# Designing a minibinder for a GLUG motif-containing protein

The target is a GLUG motif-containing protein from *Gemmiger formicilis*.

Target sequence: MNTNTTFDKWKPVGTLNRPFIGTFDGDGHTIRGLYVNVNENYVGLFGCVGAGGTVKNVTIADSYVSGKVNVGGICGLNNGGTVENCTSGCTVKGTGNAVGGICGSNQRGDHVGRVLNCHNTGKVSGKNRIGGVCGGGDDSTNCYYLDTSAETSKGGTAKTAAEFKSDYVAYLLQQALNDAAPGTTAAQVWGQRIGTDDYPVLSSDAAYTVYKPLKSALGKHRPPKTITLTSRHAP

Starting binder sequence: MKEKETKKIKFIATSEEELSKNILKALKIINEAIQESEDPAKVNARLKTEKDENGKPVLVLILEIIYKKKKK

Predicted starting complex, target first:
């Protein structure tokens, strides 16, 4: 066996009847070694995220999630909640319908259920309604998936490995946050050390800041390597 | 008379690996509260970096849960 697996039996947080409706903020950190291999519906780190619930700012890496219907790396079903600024390299497998890299299904209901500003680079496989980001339900917003993660996808935008390695996807992710707060400067959530990171990562570190991408004159601009300061530090 | 429980738990980690395990442990606690609550549990889980008394950085997970237990 060549996977980083947790041998603990993971119970997805929240069920259809008792969903997660709290706030989980991962602050850009990574969960590793999640292993879920069950014959159940609504499977992922979270099972069901309901109206009022928020899961944000977390990476899942070196993990495996398998279930039947509504299977995702972050959640099985987003039912009126919010999943934002999450990324997954998790292997996700479903034996039934609605299998996605981030969420199995995204249902908006009476509230705007949202999967936004996420990306998936993990392999997604299943029977029907397979998505790089979400397998079923409503579309995600400003979400991306590696085009080799799923052959077909509903929801999200496929990007090549070259596009993921460039500053392009990270720029799109961070720019959406800037655009959603007009008149204010959004804090940096997404970044990427070009040439080092193969895909966008959750980091507020200035070393990870990306600018307009390579196909724009402004996309080539970087801050000076050396900032000459007087007696006051600028960062 | 209604009775609510409040749990406030602080996990401290000195490595990303330990933090990942703390997150999973916190999520298990959240799920247990969801399963045993009469009403929907109110949950806030967040992470931050702090410094210990020696100035060494530590990774902190703060978990707050408010709910009414069913088995009372």
């Amino acid at each position: 066996m060549n996977t980083n697996t947790t041998f603990d039996k993971w119970k997805p947080v929240g069920t259809l009847n008792r969903p997660f409706i709290g706030t989980f903020d991962g602050d850009g950190h990574t969960i590793r070694g999640l292993y879920v291999n069950v014959n159940e519906n609504y499977v992922g780190l979270f099972g069901c995220v309901g109206a009022g619930g928020t899961v944000k700012n977390v990476t899942i890496a070196d993990s495996y999630v398998s279930g039947k219907v509504n299977v995702g790396g972050i959640c099985g079903l987003n039912n009126g909640g919010t999943v934002e600024n999450c990324t997954s390299g998790c292997t996700v497998k479903g034996t039934g319908n609605a299998v996605g890299g981030i969420c199995g299904s995204n249902q908006r209901g009476d509230h705007v259920g949202r999967v936004l500003n996420c990306h998936n680079t993990g392999k997604v496989s299943g029977k029907n309604r397979i998505g790089g980001v979400c397998g079923g339900g409503d579309d995600s917003t400003n979400c991306y998936y590696l085009d080799t993660s799923a052959e077909t996808s509903k929801g999200g935008t496929a990007k090549t490995a070259a596009e993921f390695k460039s500053d392009y996807v990270a720029y799109l992710l961070q720019q959406a946050l800037n655009d959603a707060a007009p008149g204010t400067t959004a804090a940096q959530v997404w970044g990427q050390r070009i040439g080092t990171d193969d895909y966008p990562v959750l980091s507020s570190d200035a070393a990870y800041t990306v600018y307009k991408p390579l196909k724009s004159a402004l996309g080539k601009h970087r801050p000076p390597k050396t900032i000459t300061l007087t007696s006051r530090h600028a960062p | 008379m209604k009775e609510k429980e409040t749990k406030k738990i602080k996990f401290i980690a000195t490595s990303e690996e330990e933090l990942s395990k703390n997150i999973l442990k916190a999520l298990k606690i959240i799920n247990e509260a969801i399963q045993e609550s009469e009403d929907p549990a109110k949950v806030n889980a967040r992470l931050k970096t702090e410094k210990d008394e020696n100035g060494k950085p530590v990774l902190v997970l703060i978990l707050e849960i408010i709910y009414k237990k069913k088995k009372k």

All structures and effects on binding described here are computed predictions, not laboratory measurements.

## Trial 1

Is the starting binder predicted to be improved by Glu16Pro/Leu27Lys?

Result: It appears not; binding worsens sharply, so the start remains the best design so far. Both positions lie in the binder's first helix. Leu27 rests against the target's Trp10, Val13, Phe24, Leu45 and Phe46, whereas Lys27 reaches only Val13. Pro16 loses a hydrogen bond to target His29. A charge facing this hydrophobic patch is probably costly, though proline may contribute.

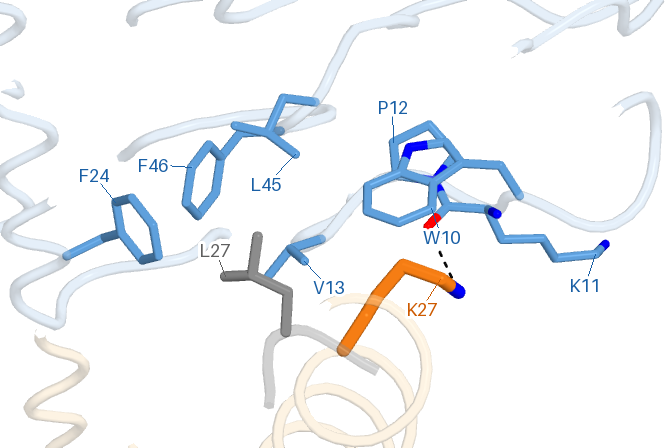
Leu27Lys near target Trp10, Val13 and Phe24, with the old side chain gray, the new one orange and target residues blue. These views use one predicted model apiece and draw its polar contacts as dashes; the text follows the consensus of the predictions, so the two can differ.

## Trial 2

Is the Val43Ala/Leu47Met variant expected to hold the target more tightly?

Result: Seemingly not; its grip stays similar, and it is set aside. Both residues sit in the binder's second strand, which pairs with the target's backbone. Ala43 gives up contact with target Phe20 but keeps its backbone bond to Thr23. Met47 gains target Phe24 while losing the backbone bond to Asp25. These gains and losses may cancel.

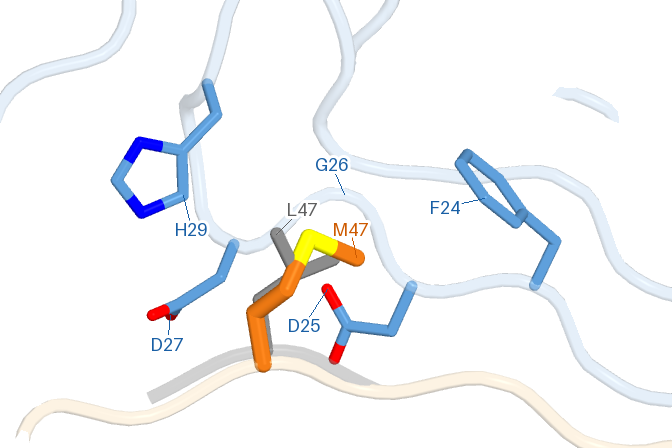
Leu47Met beside target Phe24, Asp25, Gly26 and His29.

## Trial 3

Does Ile34Phe/Leu47His sacrifice predicted binding strength?

Result: Yes, strength is sacrificed, and neither substitution is kept. In the helix, Phe34 trades packing against target Arg18 for Pro19 and Ile21, retaining Phe20. His47 loses its backbone bond to target Asp25, and binder Ala45 loses its bonds to Thr23 and Asp25. Disrupted strand pairing is a plausible cause.

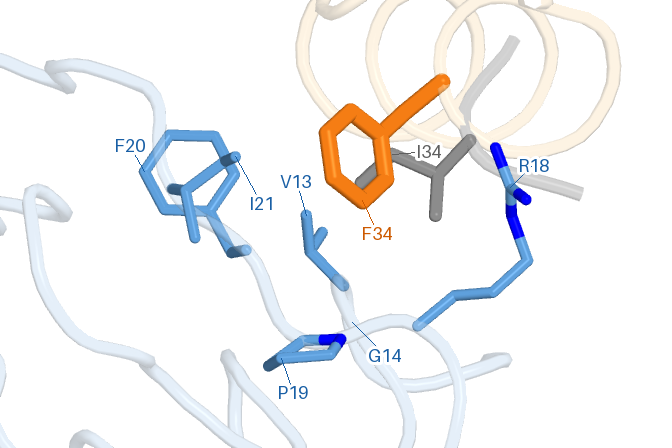
Ile34Phe with target Arg18, Pro19, Phe20 and Ile21.

## Trial 4

Does Glu38Gln/Arg46Tyr improve the binder in the model?

Result: It appears not; binding worsens, and the pair is dropped. Loop residue Glu38 only grazes target Arg18, and Gln38 finds no lasting partner. Strand position 46 brushes target Asp25 before and after. The contacts explain little, although both substitutions remove a charge near an opposite one on the target.

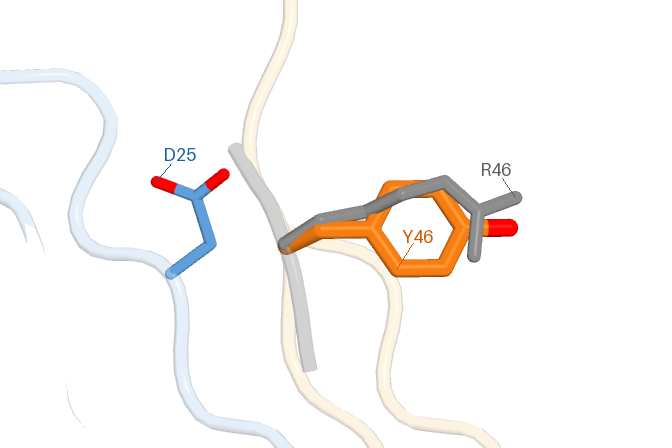
Arg46Tyr next to target Asp25.

## Trial 5

Should the Pro40Lys/Asn44Asp variant grip the target more tightly, according to the prediction?

Result: Seemingly not; its grip stays similar, and the best design so far is unchanged. Lys40 lies against target Ile21 as the loop proline did, presumably using its hydrocarbon stem. In the strand, Asp44 loses only a faint contact with target Thr23.

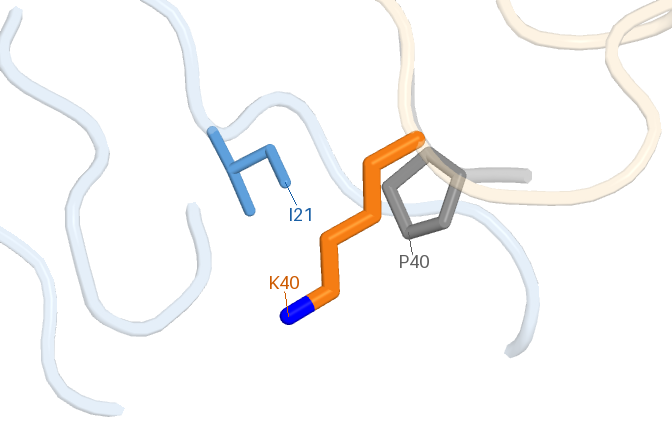
Pro40Lys next to target Ile21.

## Trial 6

Does Leu24Val/Ala45Tyr come at a cost in computed binding strength?

Result: Yes, strength falls, and the variant is discarded. The shorter Val24 in the helix still touches target Trp10 but no longer Ile31. Tyr45 lies against target Phe24 and Asp25, but the backbone bonds from binder positions 43 and 45 disappear. The large ring may push the paired strands apart.

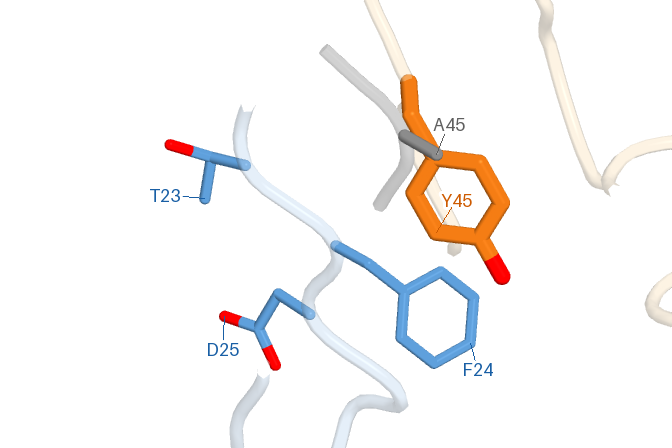
Ala45Tyr with target Thr23, Phe24 and Asp25.

## Trial 7

Is this binder predicted to benefit from Leu24Phe/Leu27Tyr?

Result: It appears not; binding becomes much worse, and neither substitution carries forward. Phe24 leaves target Trp10 and reaches Gly33 and Leu34. Tyr27 hydrogen-bonds to the target backbone at Lys11 and Val13 but abandons Phe24, Leu45 and Phe46. The new polar bonds apparently cannot replace the leucines' hydrophobic fit.

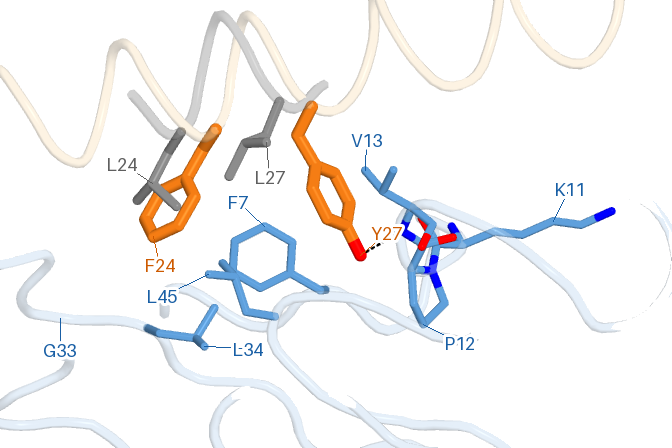
Leu24Phe/Leu27Tyr near target Lys11, Val13, Gly33 and Leu34.

## Trial 8

Does the Glu16Asp/Leu24Val/Glu38Phe/Pro40Leu variant hold on more tightly in the model?

Result: Seemingly not; its grip loosens greatly, and it is set aside. Asp16 loses the bond to target His29, Val24 again falls short of Ile31, and Leu40 leaves Ile21. Phe38, like the glutamate, only skims target Arg18. Several small losses may add up, but their shares cannot be separated.

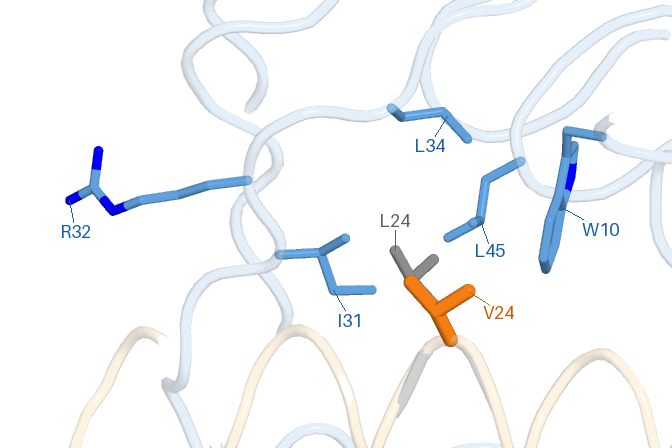
Leu24Val with target Trp10 and Ile31.

## Trial 9

Is Glu16Ser/Lys28Arg predicted to sacrifice binding strength?

Result: No, strength is preserved, though without a gain the pair is not adopted. Ser16 lacks the hydrogen bond to target His29. Arg28, in the helix, still leans on target Trp10 but loses the lysine's salt bridge to Asp8. Neither polar link seems essential.

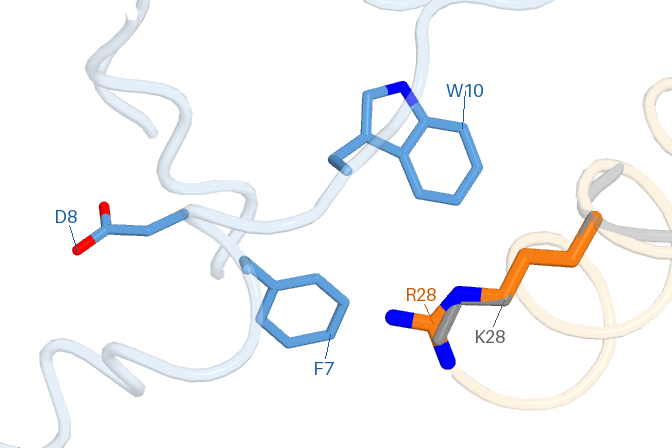
Lys28Arg near target Asp8 and Trp10.

## Trial 10

Is the modelled binder improved by Glu16Asn/Glu38His?

Result: It appears not; binding worsens, and both are dropped. Neither new side chain makes a stable target contact. Elsewhere, binder Ile23 shifts from target Phe24 to His29, and binder Pro40 leaves Ile21. Since Ser16 also loses the His29 bond without an overall penalty, that loss alone is an unlikely explanation.

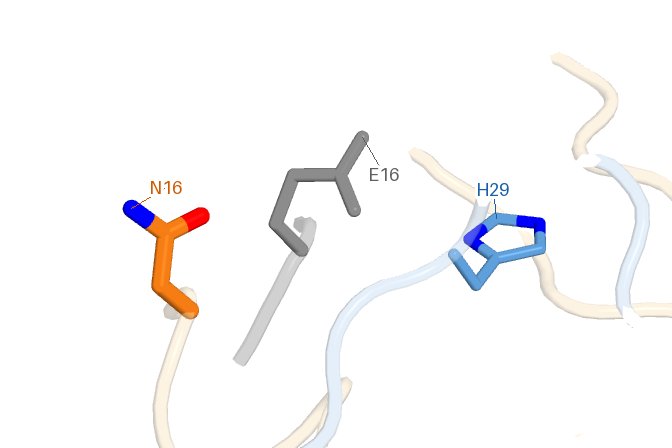
Glu16Asn next to target His29.

## Trial 11

Is the Leu27Lys/Ala41Leu/Ala45Val/Leu47Met variant predicted to cling more tightly?

Result: Seemingly not; its grip loosens, so the start remains the best design so far. Lys27 touches target Trp10, Val13 and Leu45 but misses Phe24 and Phe46. Loop position 41 stays marginal to target Ile21, while Val45 and Met47 preserve the strand pairing and Met47 adds Phe24. Lysine is the likeliest liability, though it is not tested alone.

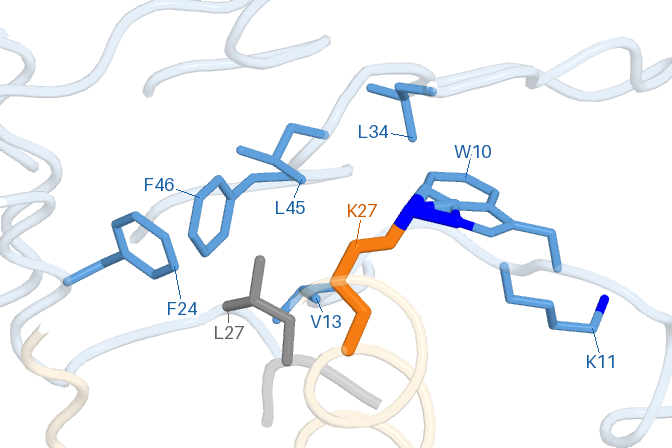
Leu27Lys among target Trp10, Val13, Phe24, Leu45 and Phe46.

## Trial 12

Does Ile23Met/Gln35Met give up any predicted binding strength?

Result: No, strength improves, and this becomes the best design so far. Both positions are in the helix. Met23 keeps the isoleucine's contacts with target Phe24 and Ile31 and adds His29 and Thr30. Met35 settles against target Thr15 and Arg18, which glutamine scarcely reached. Flexible nonpolar side chains seem to fit these surfaces well, though either substitution could supply the gain.

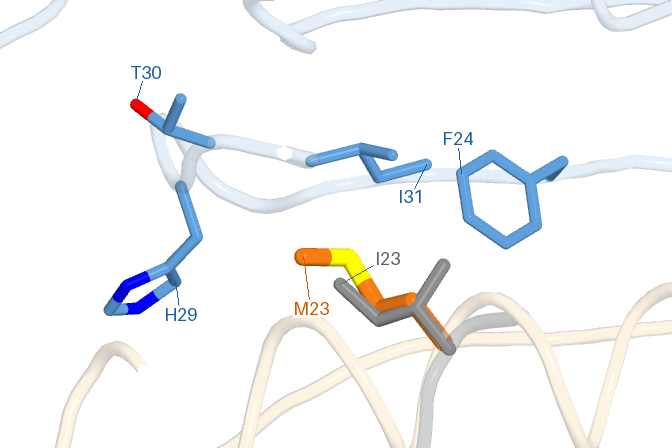
Ile23Met with target Phe24, His29, Thr30 and Ile31.

## Trial 13

Is the best design so far expected to improve with Leu27Phe/Asn31Pro?

Result: It appears not; binding worsens, and the pair is not kept. Phe27 retains all the leucine's partners and adds target Ile31, but binder Met23 loses target Phe24 and Thr30. Pro31 cannot make the asparagine's hydrogen bonds to the target backbone at Pro12 and Gly14, and it may distort the helix. Crowding, proline or both could be responsible.

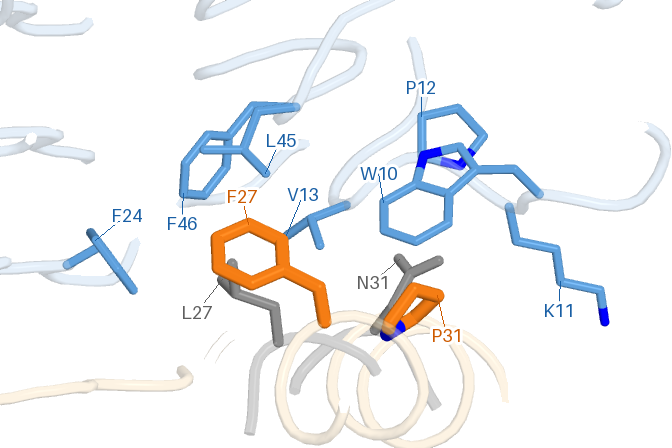
Leu27Phe/Asn31Pro near target Trp10, Pro12, Val13 and Phe24.

## Trial 14

Does the Leu19Val/Val43Ile/Leu47Val/Leu59Ile variant have a tighter computed hold on the target?

Result: Seemingly yes, and it becomes the best design so far. Val19 in the helix and Ile59 in the third strand both stay against target His29. Ile43 loses target Phe20 but keeps its backbone bond to Thr23. Val47 adds target His29 and a backbone bond to Asp25, both of which Leu47 lacks in the Trial 12 design. Valine and isoleucine favor strands and may steady the pairing, but no single substitution can be credited.

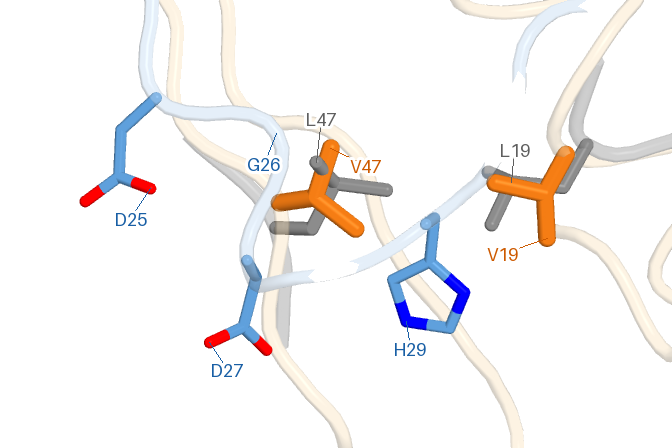
Leu19Val/Leu47Val with target Asp25, Gly26, Asp27 and His29.

## Trial 15

Does Leu27Tyr/Lys28Leu sacrifice strength in the prediction?

Result: Yes, binding weakens, and the Trial 14 design stays. Tyr27 hydrogen-bonds to the target backbone at Val13 and Leu45 but loses Phe24, while Leu28 makes fuller contact with Trp10. Binder Asn31 loses its bonds to target Pro12 and Gly14. The tyrosine may be too bulky to leave its neighbors undisturbed.

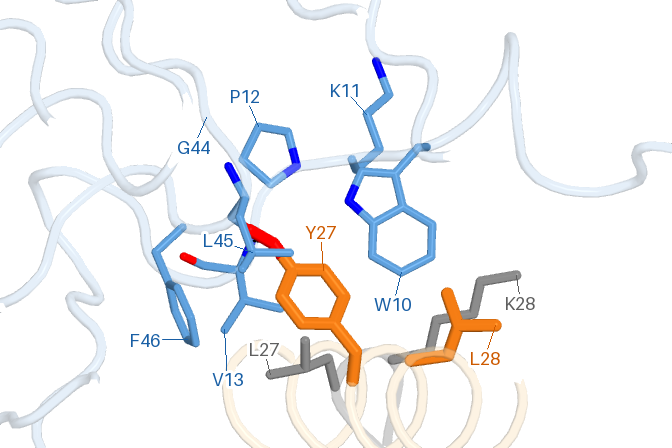
Leu27Tyr/Lys28Leu near target Trp10, Val13, Leu45 and Phe46.

## Trial 16

Is this binder predicted to be improved by Ile30Tyr/Asn31Lys/Pro40Leu/Lys48Val?

Result: It appears not; binding worsens greatly, and the variant is discarded. Tyr30, in the helix, keeps target Phe20 and adds Val13 and a bond to Ile21's backbone. Lys31 exchanges bonds to target Pro12 and Gly14 for one to Lys11. Leu40 leaves target Ile21, and strand position 48 remains peripheral to Asp27. Binder Met35 also loses target Thr15 and Arg18, suggesting that this end of the helix sits less snugly.

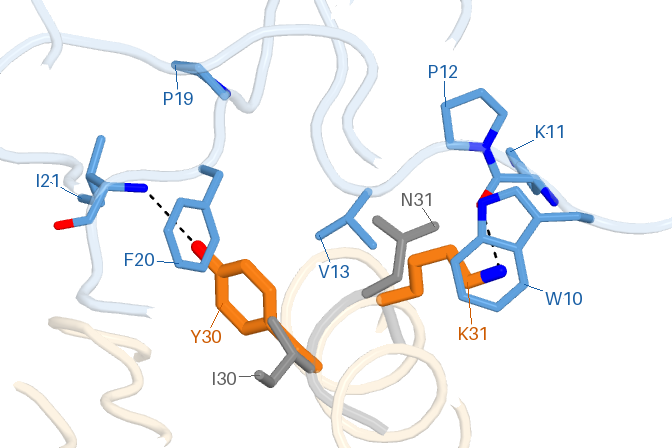
Ile30Tyr/Asn31Lys near target Lys11, Val13, Phe20 and Ile21.

## The resulting design

The best design overall comes from Trial 14 and carries Leu19Val/Ile23Met/Gln35Met/Val43Ile/Leu47Val/Leu59Ile. It is predicted to bind better than the start, with a confidently modelled interface.

Final binder sequence: MKEKETKKIKFIATSEEEVSKNMLKALKIINEAIMESEDPAKINARVKTEKDENGKPVIVLILEIIYKKKKK

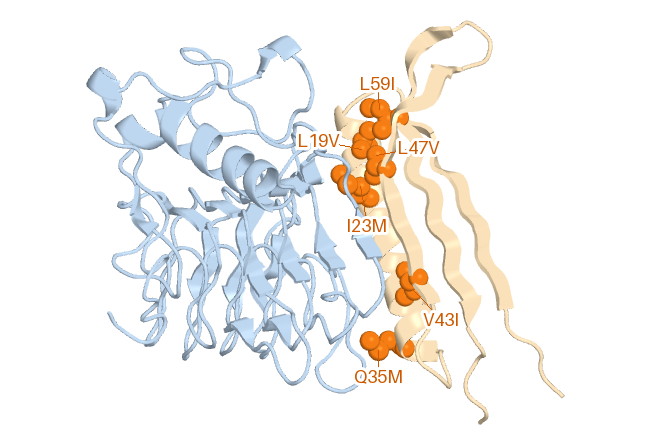
The final complex, with the target pale blue, the binder pale orange and side chains that differ from the start as orange spheres.

## What this target wants from a binder

The predictions favor a helix presenting medium-sized hydrophobic side chains. Binder Leu27 fills the patch formed by target Trp10, Val13, Phe24, Leu45 and Phe46, flanked by binder Met23 and Leu24. Binder Ile30 and Ile34 cover target Phe20, Met35 lies against Thr15 and Arg18, and Asn31 supplies hydrogen bonds to the target's loop backbone.

They also favor a strand paired with target Thr23 and Asp25, using binder Ile43, a small Ala45 and Val47. Nonpolar side chains at binder positions 19, 47 and 59 gather around target His29. The polar links from binder positions 16 and 28 appear dispensable.

Every variant replacing binder Leu24, Leu27, Asn31 or Glu38 is predicted to bind worse, as are those with Tyr45 or His47, although each carries other substitutions too. The predictions argue most consistently against a charge or an aromatic ring at position 27, and against side chains that disturb the strand pairing.